User: The target is a Streptomyces transglycosylase SLT domain-containing protein, possibly just one domain of it: MSSAQYSCLSNVVYRESSWDPFATNSSSGAYGLFQALPGSKMESAGSDWRTNPLTQMRWGISYMNSRYGSPCDAWYFWQKNGWY

The starting design is a 92-residue minibinder: DEEEEDEDKELFEIFVKLMGNDVIERLEEIIKKAEKDDDEEDRKKKKKAEKLIESFKELQKEVRSGDYGNFEKMKKKALKMIRDFFKVLKKR

Modelled complex:
Amino acid sequence: MSSAQYSCLSNVVYRESSWDPFATNSSSGAYGLFQALPGSKMESAGSDWRTNPLTQMRWGISYMNSRYGSPCDAWYFWQKNGWY
Amino acid sequence: DEEEEDEDKELFEIFVKLMGNDVIERLEEIIKKAEKDDDEEDRKKKKKAEKLIESFKELQKEVRSGDYGNFEKMKKKALKMIRDFFKVLKKR
């Protein structure tokens, strides 16, 4: 991935969780660096998703690529909508 | 297993680089705000923030050089540093 894509990835993570791999939205139950809803979606990237930020990173990068095409496309969507 | 570990090391480098840059920048902002207010709570927060910046910079340096030592210990260290960072944010 290019450094521009990493910068976009960082922006999404900062806005979603402030880089807290244990971030939990008490209203929705969204969890982790990327605020996966439910957090158990991240299990596809590893069984240790609750405690391993690298598993969360793997999942989130894959999610942004498959859903939006790239981390920057995901960040662009976030900037327009306040969510992604 | 070897393939999984190599992928994790690459992700860890990315994680530490990106997270560390954002956290350090945010800690520097906390320090500037604390100096402005001259509040006892903010002075304590400033000291914790300064210590955390040093720790995150050291972690980034170790990752840049590739001198991990024990990768599992390094991951645990990073997680503890992140938890400590959020303790600084929570104390308002």
């Amino acid at each position: 991935m290019s450094s521009a894509q990493y910068s976009c990835l960082s922006n999404v993570v900062y806005r979603e969780s402030s880089w807290d791999p244990f971030a939990t939205n008490s209203s929705s139950g969204a969890y982790g660096l990327f605020q996966a809803l439910p957090g158990s979606k991240m299990e596809s990237a590893g069984s240790d998703w609750r405690t391993n930020p690298l598993t969360q990173m793997r999942w989130g990068i894959s999610y942004m690529n498959s859903r939006y095409g790239s981390p920057c496309d995901a960040w662009y969507f976030w900037q327009k909508n306040g969510w992604y | 297993d070897e393939e999984e570990e190599d992928e994790d090391k690459e992700l860890f480098e990315i994680f530490v680089k990106l997270m560390g840059n954002d956290v350090i920048e945010r800690l520097e902002e906390i320090i500037k705000k604390a100096e402005k207010d001259d509040d006892e709570e903010d002075r304590k927060k400033k000291k914790k923030a300064e210590k955390l910046i040093e720790s995150f910079k050291e972690l980034q340096k170790e990752v840049r050089s590739g001198d991990y030592g024990n990768f599992e210990k390094m991951k645990k260290k990073a997680l503890k540093m992140i938890r400590d960072f959020f303790k600084v944010l929570k104390k308002r």

Where do they meet?

Reply: The binder's first and third helices cover a largely hydrophobic site. It includes the target's helical residues Tyr6, Ser10, Tyr14, Pro53, Leu54, Met57 and Arg58, along with Leu33 and a loop running from Ser17 to Phe22 that carries Trp19. All structures and effects here come from prediction, so real binding may differ.

User: What does Phe15→Tyr do in the binder's first helix?

Reply: Predicted affinity is essentially unchanged. Phe15 lies against the target's Trp19, Leu33, Pro53 and Met57. Tyrosine keeps these contacts and reaches Leu54, but its hydroxyl brings no evident benefit, so phenylalanine stays.

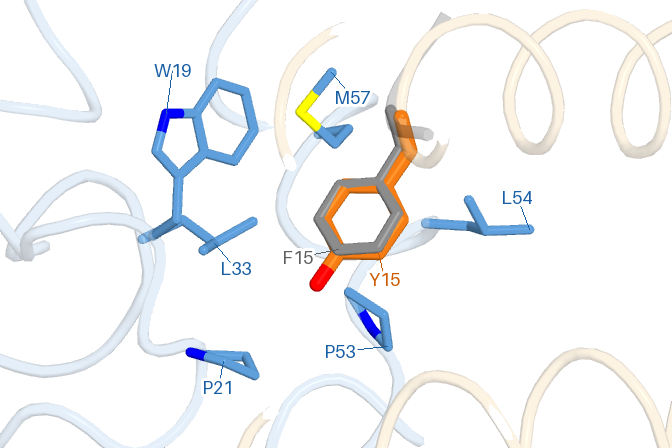
Phe15→Tyr among the target's Trp19, Leu33, Pro53 and Met57, with the old side chain gray, the new one orange and target residues blue. These views use one predicted model apiece and draw its polar contacts as dashes; the description keeps to bonds found in a majority of the models.

User: And Asp8→Glu with Val23→Leu, in the same helix?

Reply: This candidate is expected to be a stronger binder and becomes the working design. Asp8 forms a salt bridge with the target's Arg58, whereas the longer Glu8 hydrogen-bonds to Asn52 and rests on Leu54. Leu23 reaches the target's Trp19, where valine had no lasting contact. Extra reach may help at either position, but their effects can't be separated.

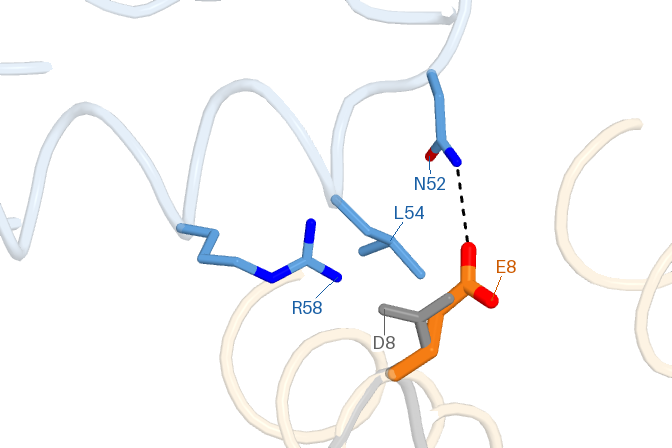
Asp8→Glu beside the target's Asn52, Leu54 and Arg58.

User: What about Phe15→Glu?

Reply: Predicted affinity decreases, so Phe15 remains. Glutamate still touches the target's Pro53 and Leu54 but loses Trp19, Leu33 and Met57. The binder shifts, and its Asp22 loses hydrogen bonds to the target's Ser10 and Trp19. A charged group probably suits this greasy hollow much less than an aromatic ring does.

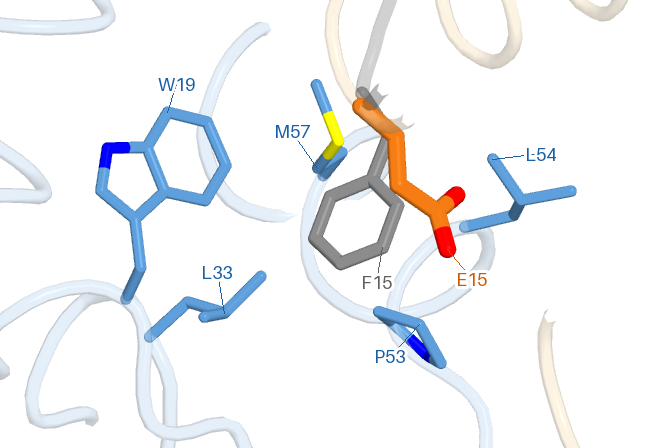
Phe15→Glu with the target's Trp19, Leu33, Pro53, Leu54 and Met57.

User: How does Leu11→Ile fare with Phe86→Gln?

Reply: The pair is computed to be neutral and isn't kept. Ile11 retains leucine's contacts with the target's Leu54 and Arg58 and adds Met57. In the third helix, Gln86 stays against the target's Asp20 but gives up the phenylalanine's contact with Ser18.

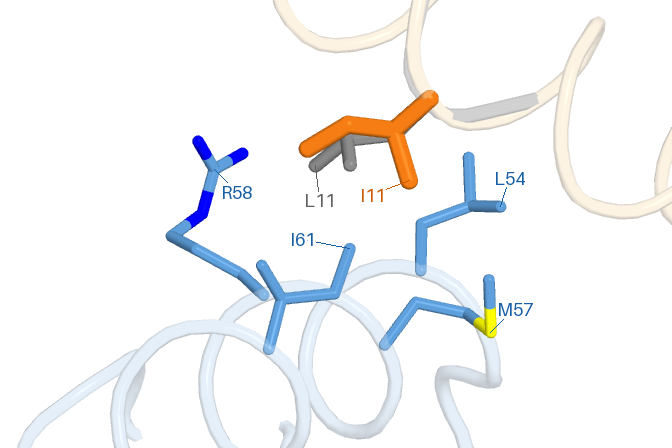
Leu11→Ile near the target's Leu54, Met57, Arg58 and Ile61.

User: What happens with Glu13→Lys, Arg26→Lys and Lys75→Ile?

Reply: The candidate is predicted to bind more tightly, and all three carry forward. Lys75 only grazes the target's Asn52 and Leu54, while isoleucine settles onto Pro53 and Leu54, and the binder's Phe71 joins it on Leu54. Position 13 makes no steady contact either way. Lys26 loses arginine's hydrogen bond to the target's Tyr14, and Glu8 loses its bond to Asn52. Better nonpolar packing plausibly outweighs those losses, though no mutation is isolated.

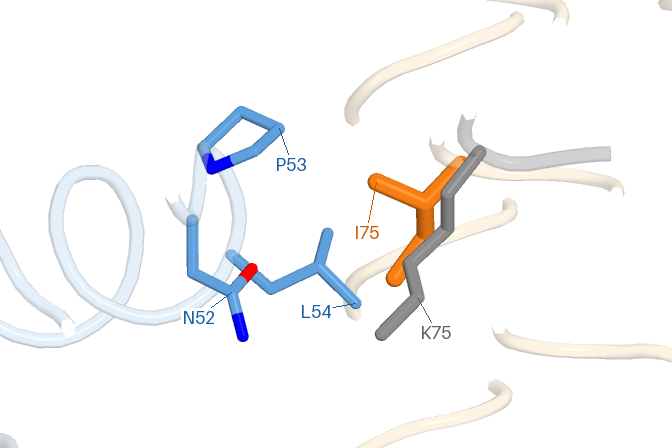
Lys75→Ile beside the target's Asn52, Pro53 and Leu54.

User: And Leu89→Lys, near the end of the third helix?

Reply: It is a poorer predicted binder and is set aside. Leu89 has no stable target contact, and lysine merely brushes Tyr14 and Ser18. The binder's Lys26 gains contact with Tyr14, while its Phe15 loses Leu33. These changes explain little; perhaps leucine supports the binder's own fold.

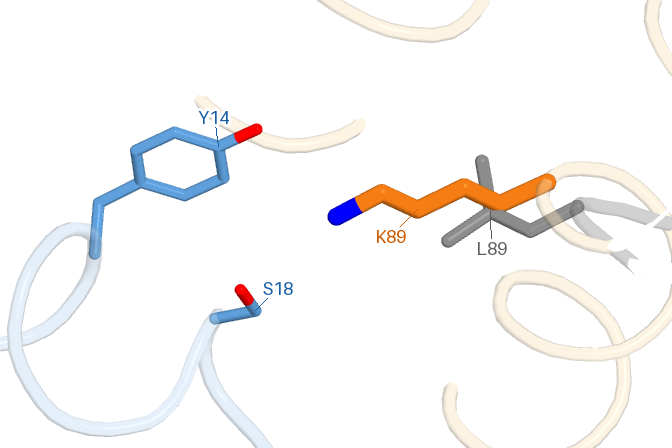
Leu89→Lys near the target's Tyr14 and Ser18.

User: What does Leu11→Ile do by itself?

Reply: Predicted affinity holds steady, and leucine stays. Both isomers now lie against the target's Leu54, Met57 and Arg58, so where the side chain branches seems unimportant.

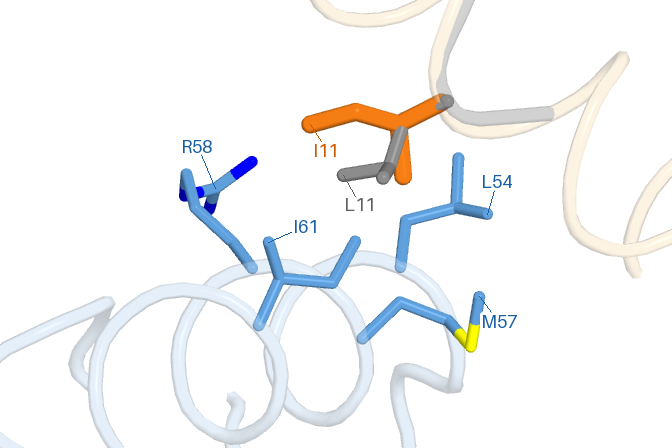
Leu11→Ile facing the target's Leu54, Met57 and Arg58.

User: What about Asp1→Ser, at the binder's N-terminus?

Reply: That mutation is computed to be favorable and enters the working design. Neither residue has a steady contact with the target, so the interface doesn't explain the gain.

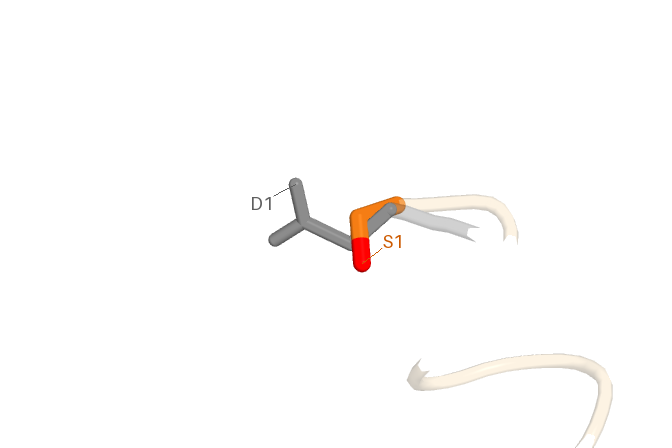
Asp1→Ser, with no target residue close enough to draw.

User: How about Phe15→Gln, Asp22→Glu and Ile75→Val together?

Reply: This is expected to be a far weaker binder, and it is dropped. No reliable bound arrangement emerges, so the new contacts are unknown. The mutations remove the ring from the hydrophobic hollow, lengthen the side chain that hydrogen-bonds to the target's Ser10 and Trp19, and shorten the one on Pro53 and Leu54. The Glu15 result makes the missing ring a suspect, but all three may contribute.

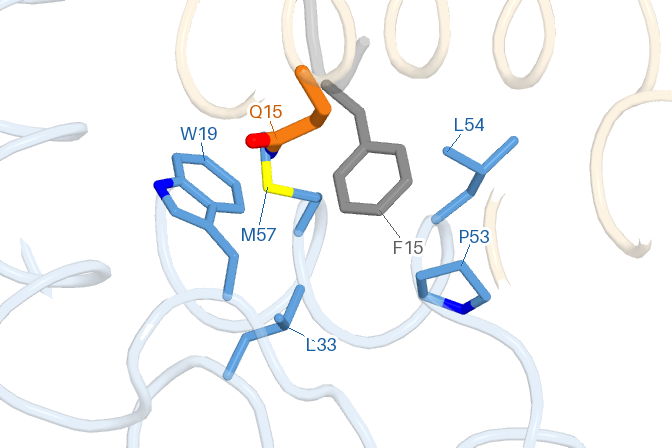
Phe15→Gln, laid onto the working design's pose, among the target's Trp19, Leu33, Pro53, Leu54 and Met57.

User: What comes of Ile14→Leu in the first helix?

Reply: It is predicted to bind about as tightly, so Ile14 remains. Leucine keeps the contact with the target's Tyr6 and adds Met57, while the binder's Glu8 slips off Leu54.

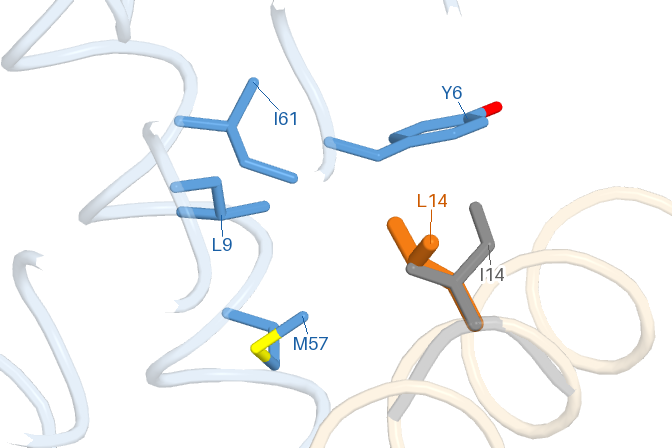
Ile14→Leu near the target's Tyr6, Leu9, Met57 and Ile61.

User: And Glu8→Asp, Phe12→Asn and Ile75→Val?

Reply: The combination is computed to be unfavorable and isn't kept. Glu8 by now both touches the target's Leu54 and forms a salt bridge with Arg58; aspartate keeps only the bridge. Asn12 and Val75 retain their predecessors' partners, Leu54 for both and Pro53 for valine, but offer less nonpolar surface. The binder's Phe71 also leaves Leu54. Thinner cover over that leucine is a plausible shared cause.

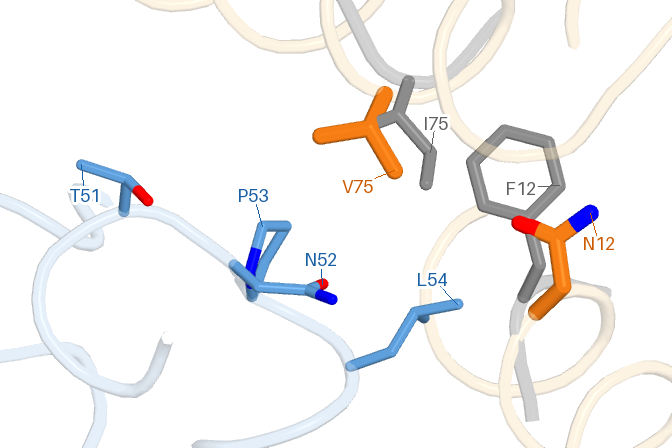
Ile75→Val and Phe12→Asn around the target's Asn52, Pro53 and Leu54.

User: What do Leu18→Phe, Leu23→Arg and Lys26→Ile do?

Reply: Together they are predicted to bind more weakly, leaving the working design as it is. Leu18 fits among the target's Tyr6, Leu9, Ser10 and Trp19, but phenylalanine touches only the last two. Arg23 trades packing on Trp19 for a hydrogen bond to the Ser18 backbone, and Ile26 loses lysine's faint contact with Tyr14. The binder's Asp22 also switches its hydrogen bonds from Ser10 and Trp19 to Ser18. The fit around Trp19 appears disturbed, though no single mutation can be blamed.

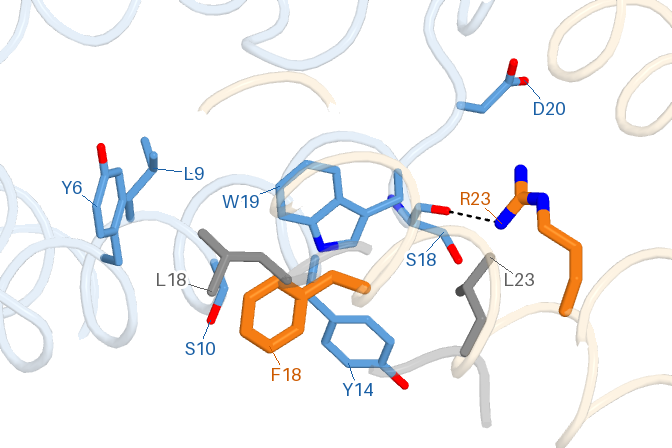
Leu18→Phe and Leu23→Arg near the target's Tyr6, Leu9, Ser10, Ser18 and Trp19.

User: What about Phe71→Met in the third helix?

Reply: Predicted affinity increases, and Met71 joins the working design. Phenylalanine rests on the target's Leu54, while methionine hardly reaches it, so added contact isn't the explanation. A flexible side chain might let its neighbors settle better, but that is conjecture.

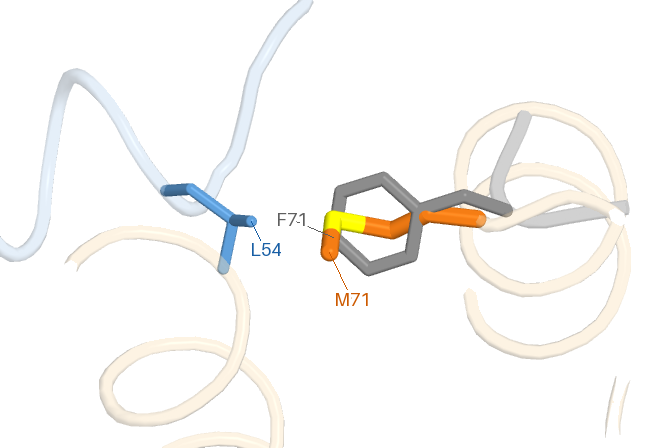
Phe71→Met beside the target's Leu54.

User: How does Leu11→Ile fare with Met71 in place?

Reply: It is neither a better nor a poorer predicted binder. Isoleucine matches leucine's contacts with the target's Leu54, Met57 and Arg58, and Leu11 is retained.

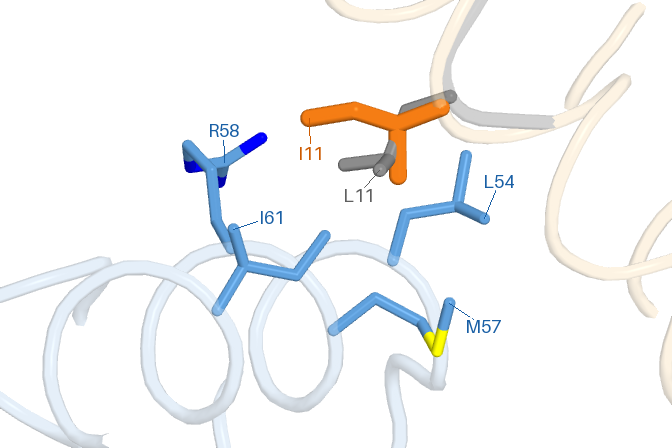
Leu11→Ile alongside the target's Leu54, Met57 and Arg58.

User: And Ile14→Leu on this background?

Reply: Predicted affinity stays level, so it isn't adopted. Leucine again adds the target's Met57 to the Tyr6 contact, but the binder's Leu18 loses Tyr6. Packing seems redistributed rather than improved.

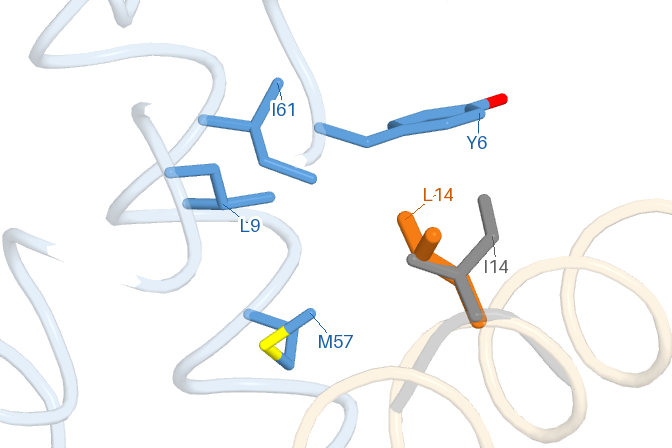
Ile14→Leu with the target's Tyr6, Leu9, Met57 and Ile61.

User: What about Lys33→Glu with Phe86→Gln?

Reply: The candidate is expected to bind about equally well, and neither mutation carries forward. The binder's position 33 has no steady target contact with either charge. Gln86 only skims the target's Ser18 and Asp20, where phenylalanine packs, while the binder's Ile82 picks up Asp20. This polar edge apparently doesn't require a ring.

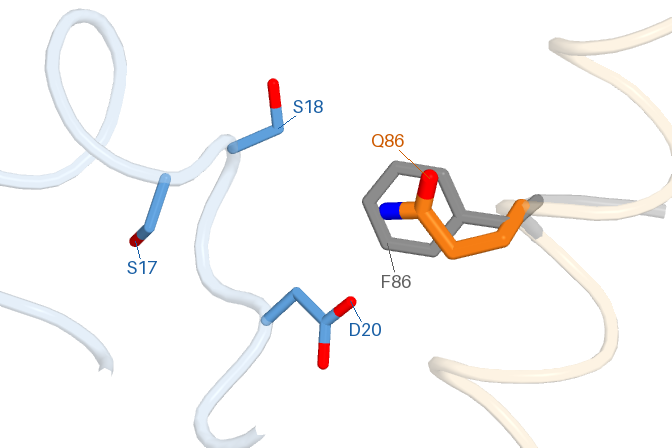
Phe86→Gln near the target's Ser17, Ser18 and Asp20.

User: And Leu11→Ile with Ile82→Thr?

Reply: Predicted affinity decreases sharply, and the pair is discarded. Ile11 keeps its usual partners and is neutral alone on this same design, which points to position 82. Isoleucine there sits on the target's Pro21, whereas the smaller, polar threonine scarcely touches Pro21 or Trp19. Losing that hydrophobic support probably loosens the third helix against the target's loop.

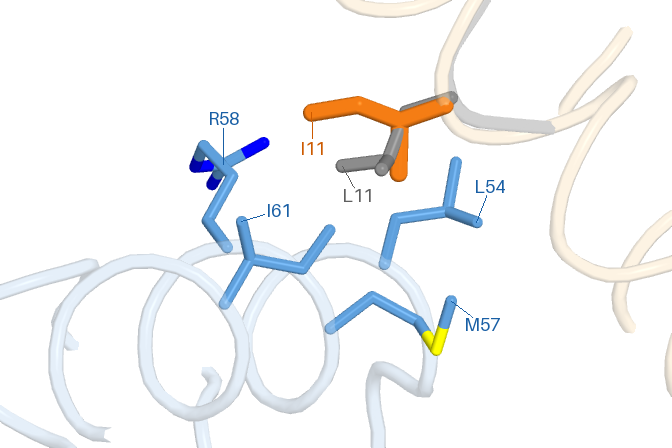
Leu11→Ile next to the target's Leu54, Met57, Arg58 and Ile61.

User: What does Lys87→Asp do?

Reply: It is computed to make no real difference, and lysine stays. Neither side chain engages the target steadily, which fits the indifference to a charge reversal at this third-helix position.

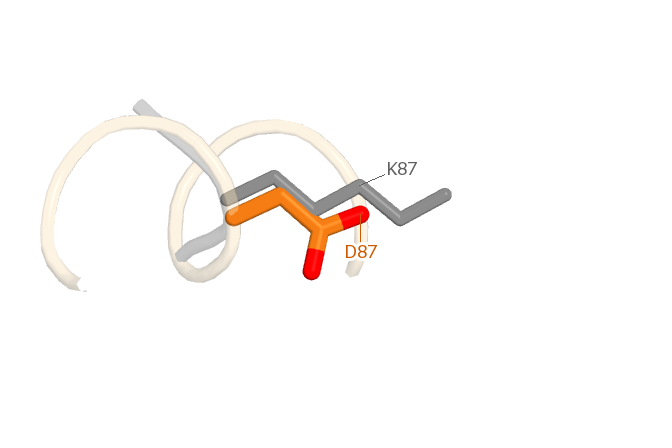
Lys87→Asp, with no target residue near enough to show.

User: Which design is best overall?

Reply: The working design carrying Asp1→Ser, Asp8→Glu, Glu13→Lys, Val23→Leu, Arg26→Lys, Phe71→Met and Lys75→Ile is a far better predicted binder than the start, with a confidently modelled interface.

Its sequence is: SEEEEDEEKELFKIFVKLMGNDLIEKLEEIIKKAEKDDDEEDRKKKKKAEKLIESFKELQKEVRSGDYGNMEKMIKKALKMIRDFFKVLKKR

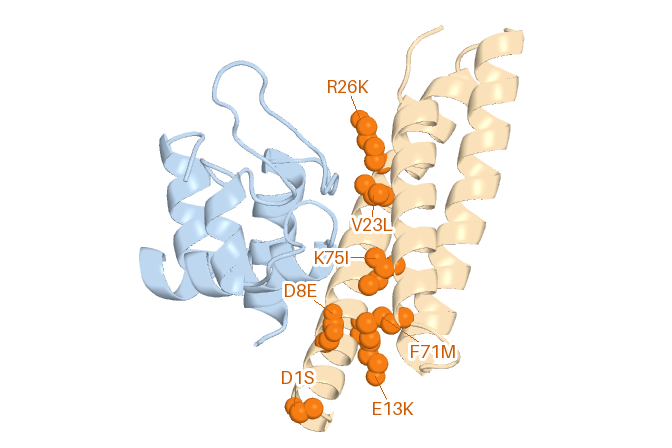
The final complex, with the target pale blue, the binder pale orange and side chains that differ from the start as orange spheres.

User: So what does this target want from a binder?

Reply: The predictions favor broad hydrophobic cover. At its center is an aromatic residue at binder position 15, phenylalanine or tyrosine, among the target's Trp19, Leu33, Pro53 and Met57. Ile82 on the target's Pro21 also appears important, with the binder's Leu79 alongside.

On evidence from combined mutations, the predictions also favor binder Leu18, Asp22 and Leu23 around the target's Trp19, with Asp22 hydrogen-bonding to it and Ser10, and binder Glu8, Phe12 and Ile75 around the target's Leu54. Binder positions 11 and 14 accept leucine or isoleucine, and 86 tolerates glutamine. Ser1 and Met71 are favored for reasons the contacts don't reveal.

The predictions argue against glutamate at 15, threonine at 82, lysine at 89, and combinations that thin the nonpolar cover over the target's Leu54 or disrupt the packing and hydrogen bonds around its Trp19.